Fitting a minibinder to a Streptomyces IrrE-like protein

How does a small protein hold on to a surface that is partly oily and partly charged? Nonpolar groups gain from being covered, while charged groups resist leaving water unless a partner is waiting for them. Our target, an IrrE N-terminal-like domain-containing protein from Streptomyces, presents both kinds side by side.

The target sequence, which may be one domain of the protein: MELNMPTFDPEAELEKLSVPIQYLPLHDVLAAWDAEHGKVYCTLGLSPIQKRCALTHELAHIALKHQRCAFGDDSLTTLASISQERTAEMWAARKLITSVQLAVARESGLQPAAIARELEITPRIYRARLLAEQYDEQRWLGTDLELVGCS

The starting design, a 68-residue minibinder: YPAADDGDAWGEEWERAFDLAFALADEIKDDPELYEQLLSLAKNGRNPKIRRRAQLFVEAYRIVMASQ

Predicted starting complex, target first:
């Protein structure tokens, strides 16, 4: 049993999209999205937590329609890839950690490692969720930012 | 002149719970799954600190929604 609470299930979501998952040894990555063949690869031996986080990250690439940047500048291609990975990680973090889970966890007084364990996600995903929340909070405080900017 | 200091009734825990309830009320109202997740944390969270914070949040959220 991975969790006793309702949680986001990336395997179920990939099944709804008719995207198969192939489990096989991978060397440098935990999972990968193969857009050309419409399938996800996932390495063997992952803990349930690692698998859930890795598969949700690949699902993010599908949901966000990430393709390789077709435009040819190597520097721009590299920056676009970094941006796509950051965006995918935050998307995955928002699916894996809802706003109510985050709110409760941040007020608990637990250290980040204990929060990650309680929510059954990796510390990396927790950090990504905090970053995503920062962006959302700035939208909520947009009027206050305008007032500060007028000074 | 402000009202008497009532730190126990309004304590920092409750102030934070109400702040979160106001900030998230529309999102929770628009997505019933979020309310169910909050209730699940309050009932089934493995860590007692998580359960306590979720319980305060449930109470604050119900009060906020009743006042709107």

The site is mostly helical. On the target, nonpolar Val100, Ala103, Val104 and Leu110 lie among polar Thr98, Ser99 and Ser108 and acidic Glu107, Glu118 and Glu120. The binder meets them with three helices and the loop between its second and third.

All structures and effects described here come from a computational model, so they are plausible predictions that no experiment has checked. Every edit is made in the binder, and each trial is compared with the baseline, the best design up to that point.

1. Problem: What does Leu20Ala/Ile28Gln do in the first helix? Solution: The pair is predicted to impair binding. In the baseline, Leu20 rests against the target's Ala103 and Ile28 against its Val100. Alanine shortens one nonpolar side chain and glutamine makes the other polar, so both may cover the target less well. The variant has no reliable modelled pose, leaving its new contacts unknown.

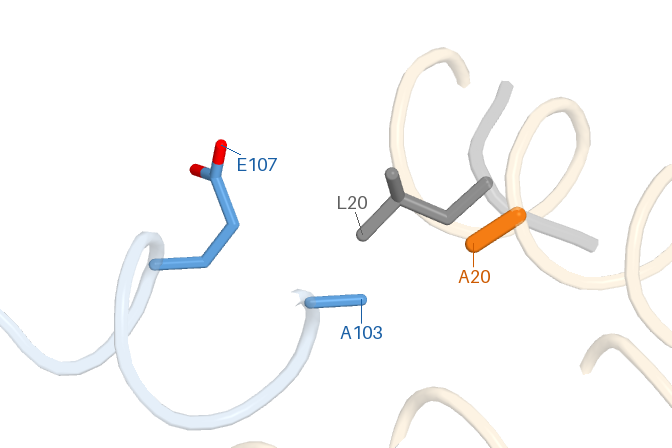
Leu20Ala near the target's Ala103 and Glu107, with the old side chain in gray, the new one in orange and target residues in blue. Dashes in these pictures mark polar contacts in a single prediction; the discussion ignores those that don't recur across predictions.

2. Problem: How does Arg16Leu/Glu27Lys fare? Solution: It is predicted to be harmful. Arg16 forms a salt bridge with the target's Glu107, and Glu27 hydrogen-bonds to its Ser99. Leucine cannot pair with an acid, and lysine cannot accept a hydrogen bond. Either loss could matter, but the model cannot place this variant with confidence.

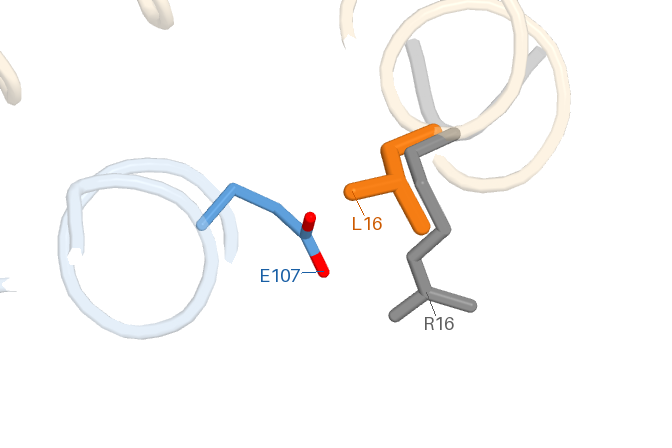
Arg16Leu beside the target's Glu107.

3. Problem: What follows from Leu20Ala/Arg46Phe? Solution: The predicted effect is damaging. The loop residue Arg46 hydrogen-bonds to the backbone of the target's Arg117 and Glu118 and forms a salt bridge with its Glu120. A phenyl ring can make none of those side-chain bonds. Since Leu20 is also trimmed back from the target's Ala103, and no clear pose emerges, the cost cannot be assigned to either edit.

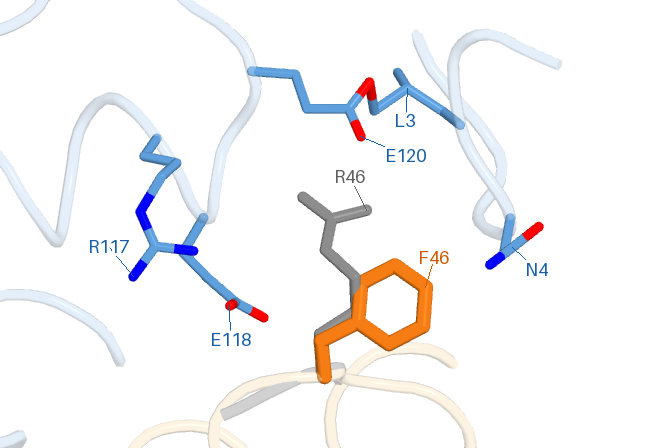
Arg46Phe with the target's Arg117, Glu118 and Glu120.

4. Problem: And Leu34Phe/Asn47Asp, in the second helix and the loop after it? Solution: Binding is predicted to suffer. Leu34 lies against the target's Thr98 and Val100, while Asn47 touches its Leu110 and makes a backbone hydrogen bond to its Glu118. The variant's position is uncertain, but phenylalanine may be too bulky, and aspartate would put a negative charge near an acid.

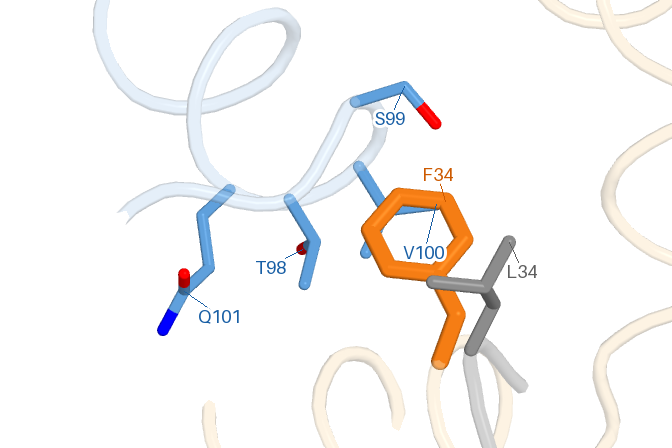
Leu34Phe by the target's Thr98 and Val100.

5. Problem: What is the effect of Arg16Met/Ile50Val? Solution: These edits are predicted to impair binding, and the model settles on no pose. Ile50, in the third helix, nestles among the target's Val104, Leu110 and Glu118. Valine is one carbon smaller and could leave a gap there. Methionine keeps much of the length of Arg16 but lacks the charge that pairs with the target's Glu107.

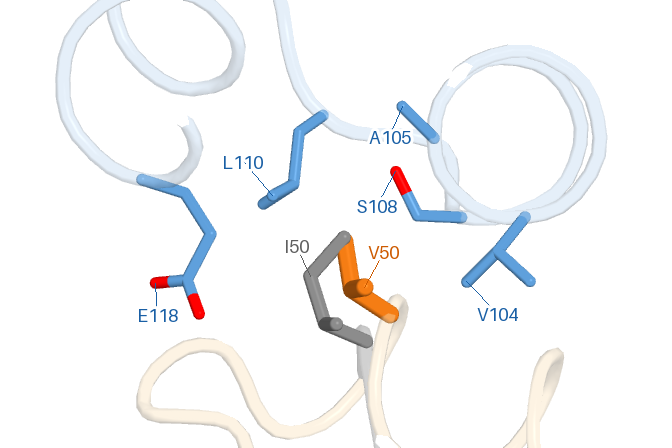
Ile50Val among the target's Val104, Leu110 and Glu118.

6. Problem: How does Glu27Asp/Ile50Met compare with the baseline? Solution: The combination is predicted to be harmful. Aspartate keeps the charge of Glu27 but may fall short of the target's Ser99. Methionine stays nonpolar, yet swaps the compact branch of Ile50 for a flexible chain beside the target's Val104 and Leu110. With no dependable pose we can only infer that reach or shape matters as well as chemical class.

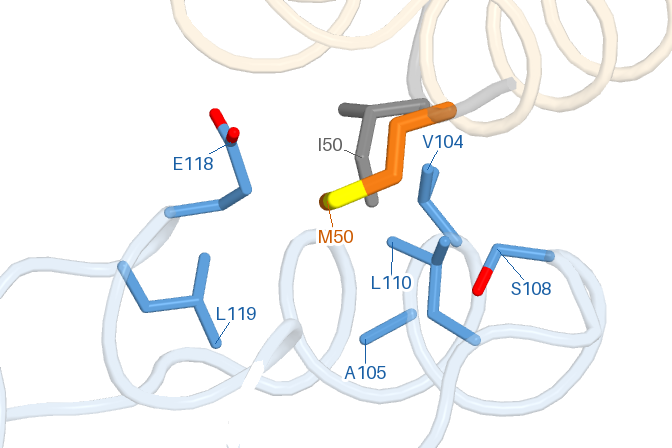
Ile50Met near the target's Val104, Leu110 and Glu118.

7. Problem: What comes of Leu34Ala/Arg46Glu? Solution: It is predicted to be damaging. Alanine removes most of the side chain that covers the target's Thr98 and Val100. Glutamate reverses the charge facing the target's Glu120, which would turn attraction into repulsion. Both explanations rest on the baseline's contacts, as the variant cannot be positioned reliably.

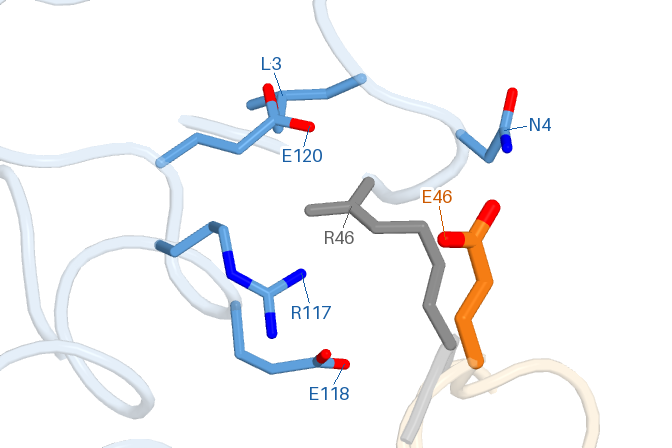
Arg46Glu alongside the target's Arg117, Glu118 and Glu120.

8. Problem: Where does Glu27Asn/Ile50Lys leave the design? Solution: The model predicts impaired binding and offers no firm pose. Asparagine can hydrogen-bond, but it is shorter than the glutamate that reaches the target's Ser99. Lysine at position 50 could in principle pair with the target's Glu118, though it would also bring a charge against nonpolar Val104 and Leu110 there.

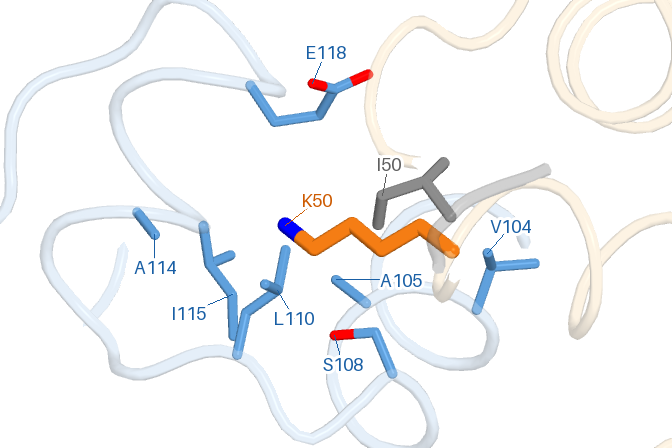
Ile50Lys with the target's Val104, Leu110 and Glu118.

9. Problem: What about Arg16Lys/Leu24Ser, both in the first helix? Solution: This pair is predicted to be harmful. Lysine retains the positive charge opposite the target's Glu107, but lacks arginine's broad, forked tip. Serine is much smaller than Leu24, which leans on the target's Ser99, and is less favorable in a helix. No trustworthy pose shows which difference counts.

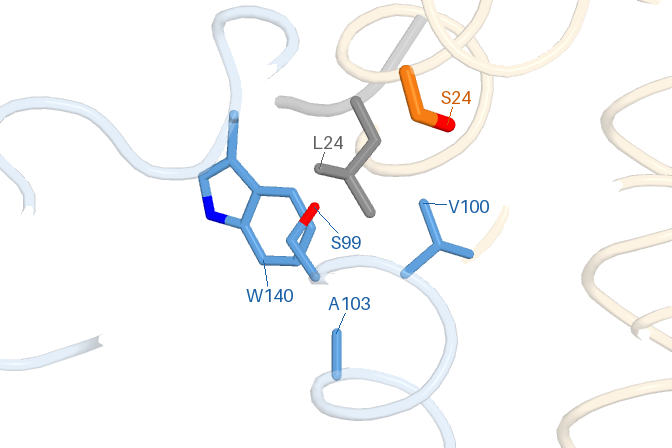
Leu24Ser near the target's Ser99, Val100 and Ala103.

10. Problem: How does the binder respond to Leu38Tyr/Ile50Lys? Solution: The change is predicted to be damaging, with the complex left unresolved. Leu38 sits against the target's Val100, where a large ring may not fit. Lysine again replaces the nonpolar Ile50 next to the target's Val104. Its presence in both this trial and trial 8 casts suspicion on it, although neither tests it alone.

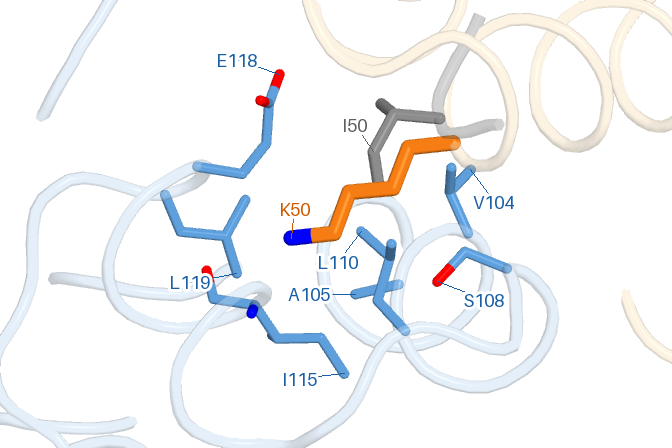
Ile50Lys amid the target's Val104, Ser108, Leu110 and Glu118.

11. Problem: What does Leu24Ala/Asn47Phe bring? Solution: Together they are predicted to impair binding. Alanine probably gives up the contact between Leu24 and the target's Ser99. Phenylalanine offers the target's Leu110 more nonpolar surface than Asn47 does, but without a credible pose we cannot tell whether the ring is a liability or is simply outweighed by the other edit.

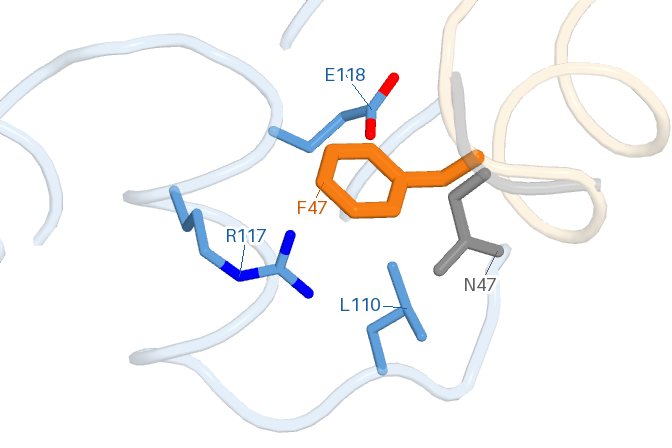
Asn47Phe by the target's Leu110, Arg117 and Glu118.

12. Problem: What happens with Leu20Tyr/Leu38Val? Solution: A harmful effect is predicted, and the binder's placement is unclear. Tyrosine adds bulk where Leu20 meets the target's Ala103, while valine shortens the reach of Leu38 toward its Val100. Larger and smaller residues have now appeared at each position without a predicted gain, which hints that leucine is about the size needed.

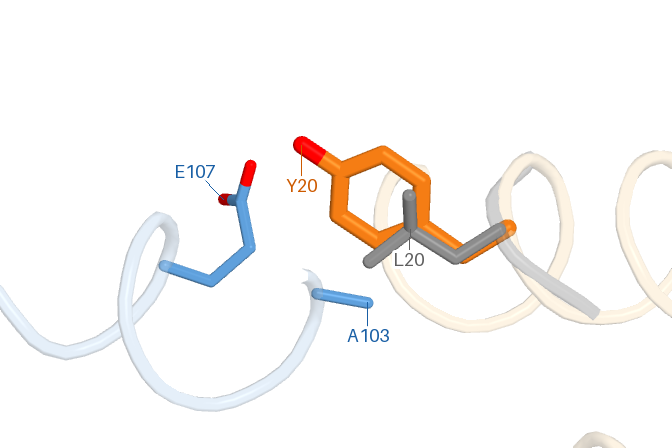
Leu20Tyr beside the target's Ala103 and Glu107.

13. Problem: How does Glu27Thr/Leu34Tyr turn out? Solution: It is predicted to be damaging. Threonine may be too short to inherit the hydrogen bond from Glu27 to the target's Ser99. Tyrosine, like phenylalanine earlier, puts a ring where Leu34 fits against the target's Thr98 and Val100. These remain inferences, since the model finds no convincing arrangement.

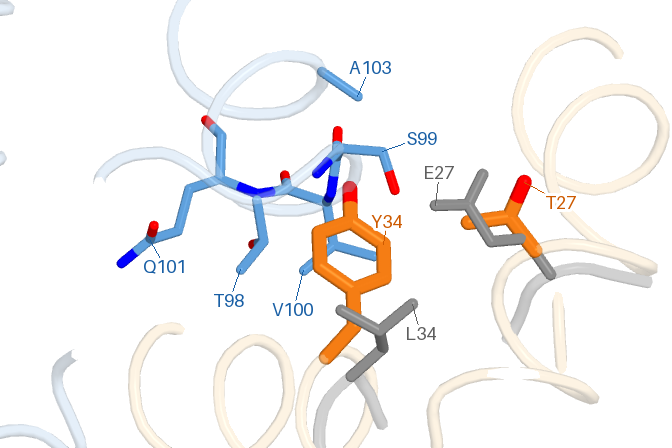
Leu34Tyr and Glu27Thr near the target's Thr98, Ser99 and Val100.

14. Problem: What is the result of Asp5Thr/Asn47Tyr, both in loops? Solution: The pair is predicted to improve binding greatly, and it becomes the baseline. Tyr47 keeps the contact with the target's Leu110 and the backbone hydrogen bond to its Glu118, and now also lies against its Ala114 and Glu118. Elsewhere, Leu41 loses touch with the target's Met5, and Arg46 stops bonding to the backbone of its Arg117 and Glu118. The binder's position 5 has no lasting target contact before or after, so the ring's wider coverage is the likelier cause, though neither edit is isolated. Phenylalanine in trial 11 lacked the hydroxyl and came with a different partner edit, and either could explain the contrast.

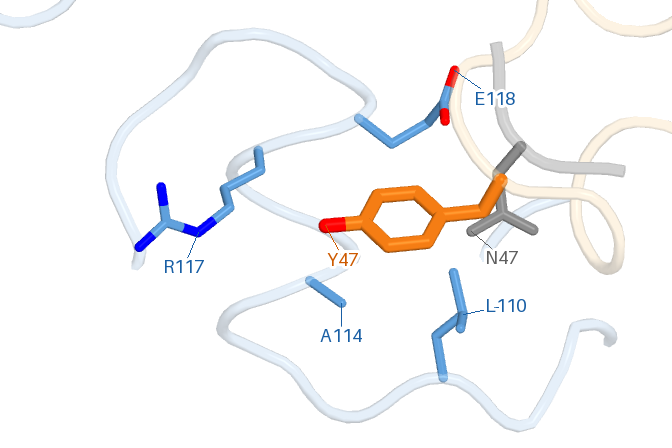
Asn47Tyr with the target's Leu110, Ala114, Arg117 and Glu118.

15. Problem: What does Leu20Ala/Leu41Glu do to this baseline? Solution: It is predicted to be very harmful, and no stable placement emerges. Here Leu20 touches the target's Ala103 and Glu107, and Leu41 covers its Gln101 and Val104. Alanine shrinks the first side chain, while glutamate sets a charge against a valine, where shedding water is likely to be costly.

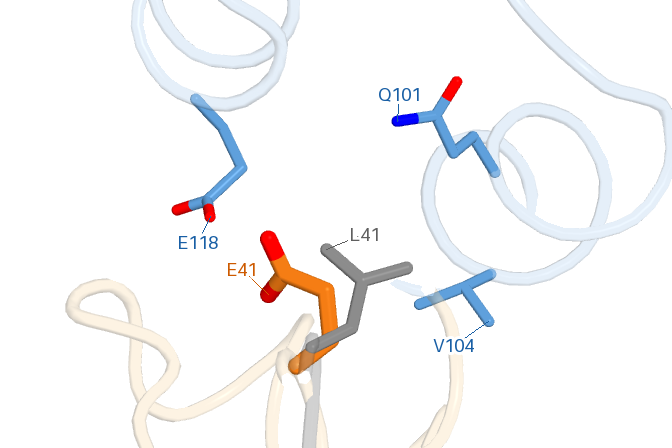
Leu41Glu near the target's Gln101, Val104 and Glu118.

16. Problem: How does Glu33Asp/Leu38Arg fare in the second helix? Solution: The model predicts severely impaired binding and cannot fix a pose. Glu33 has no persistent target contact in this baseline, whereas Leu38 rests on the target's Val100. A long, charged arginine on that nonpolar spot is the more obvious suspect, although aspartate could also weaken the helix.

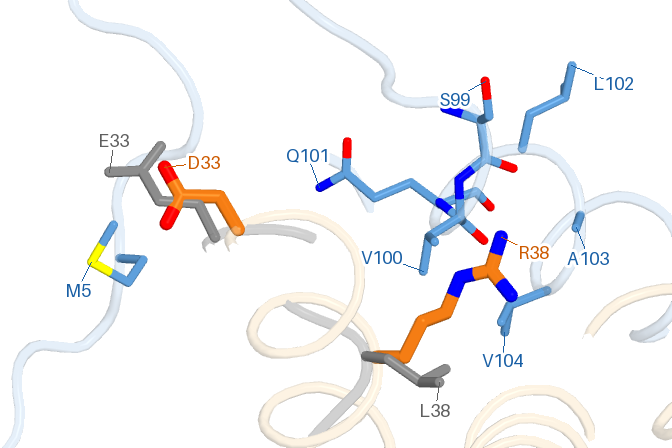
Leu38Arg and Glu33Asp with the target's Met5, Val100 and Gln101.

17. Problem: What follows from Lys49Val/Arg53Lys in the third helix? Solution: These edits are predicted to be advantageous and are carried forward. Val49 touches the target's Ser108 and Leu110 just as Lys49 did, but with a compact, uncharged side chain that may suit the leucine better. Lys53 stays against the target's Glu107, while giving up arginine's contact with its Val104 and hydrogen bond to the Glu107 backbone. The contacts alone do not explain the gain.

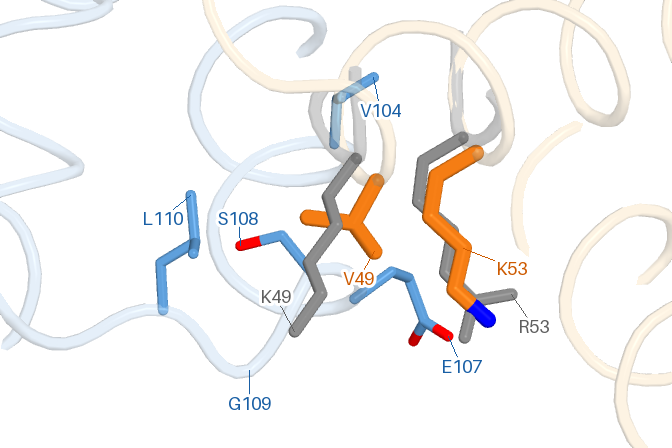
Arg53Lys and Lys49Val by the target's Val104, Glu107, Ser108 and Leu110.

18. Problem: What is the effect of Glu33Arg/Leu41Met? Solution: It is predicted to be helpful, and both edits join the baseline. Just before this trial, Glu33 touches the target's Pro6 and Leu41 is again in contact with its Met5. Arg33 only grazes those residues. Met41 lets go of the target's Met5 but still covers its Gln101 and Val104, and the binder's Gln37 gains contact with Gln101. Flexible methionine may let the helix settle while keeping the valine covered by a nonpolar group, unlike glutamate. Arginine could also contribute by offsetting the target's negative charge.

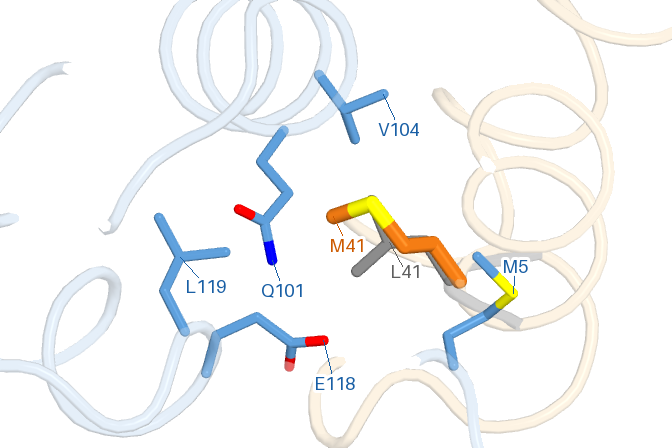
Leu41Met among the target's Met5, Gln101 and Val104.

19. Problem: And what of Glu36Ala/Ala54Val? Solution: The pair is predicted to be highly damaging and is not kept. Glu36 lies against the target's Met5, a contact that alanine may be too short to make. Ala54 directly faces the target's Val104, where a branched valine could crowd the interface. The variant has no reliable pose to separate these possibilities.

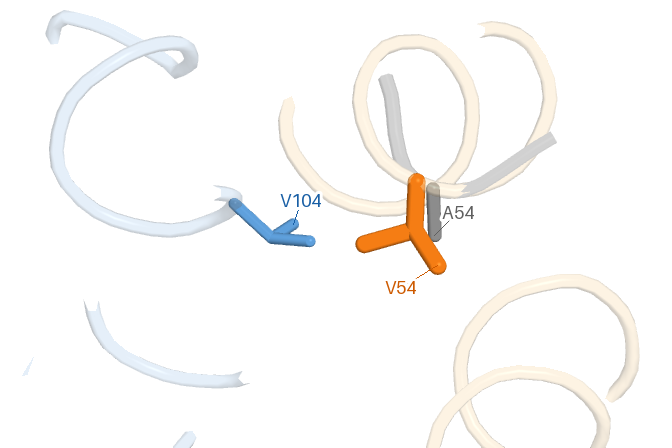
Ala54Val opposite the target's Val104.

The best design overall is the one from trial 18, carrying Asp5Thr/Glu33Arg/Leu41Met/Asn47Tyr/Lys49Val/Arg53Lys. It is predicted to bind far better than the start, and its interface is modelled with confidence.

The final sequence: YPAATDGDAWGEEWERAFDLAFALADEIKDDPRLYEQLLSMAKNGRYPVIRRKAQLFVEAYRIVMASQ

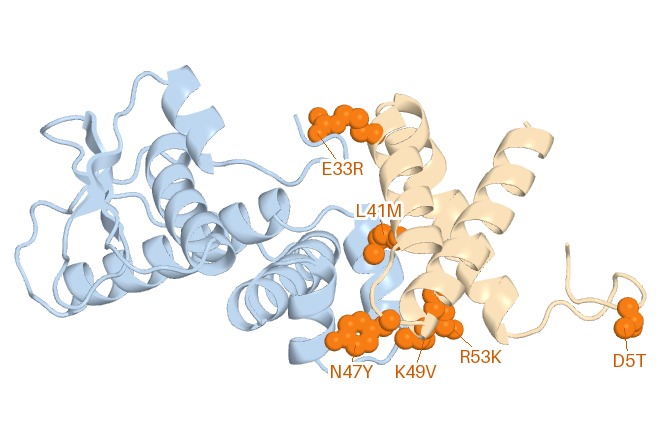
The whole final complex, with the target in pale blue, the binder in pale orange and the side chains that differ from the start as orange spheres.

So what does this target want? Every trial changes two residues, so the preferences at single positions are inferences. The predictions favor a closely fitted nonpolar center: binder Ile28, Leu34 and Leu38 around the target's Val100, and Met41, Ile50 and a small Ala54 around its Val104. Beside them, binder Leu20 and Phe57 cover the target's Ala103, and Leu24 rests on its Ser99. The target's Leu110 is met by Val49, Ile50 and Tyr47, whose ring extends over Ala114 and which, in the final model, also hydrogen-bonds to the target's Arg117.

Around that center, the predictions favor polar side chains with enough reach: binder Arg16 and Lys53 at the target's Glu107, Arg46 at its Glu120, Glu27 at its Ser99 and Gln37 at its Thr98. They argue against charges at binder positions 38, 41 and 50, against shrinking the leucines at 20, 24, 34 and 38, against extra bulk at 20, 34, 38 and 54, and against removing the positive charges that face the target's glutamates.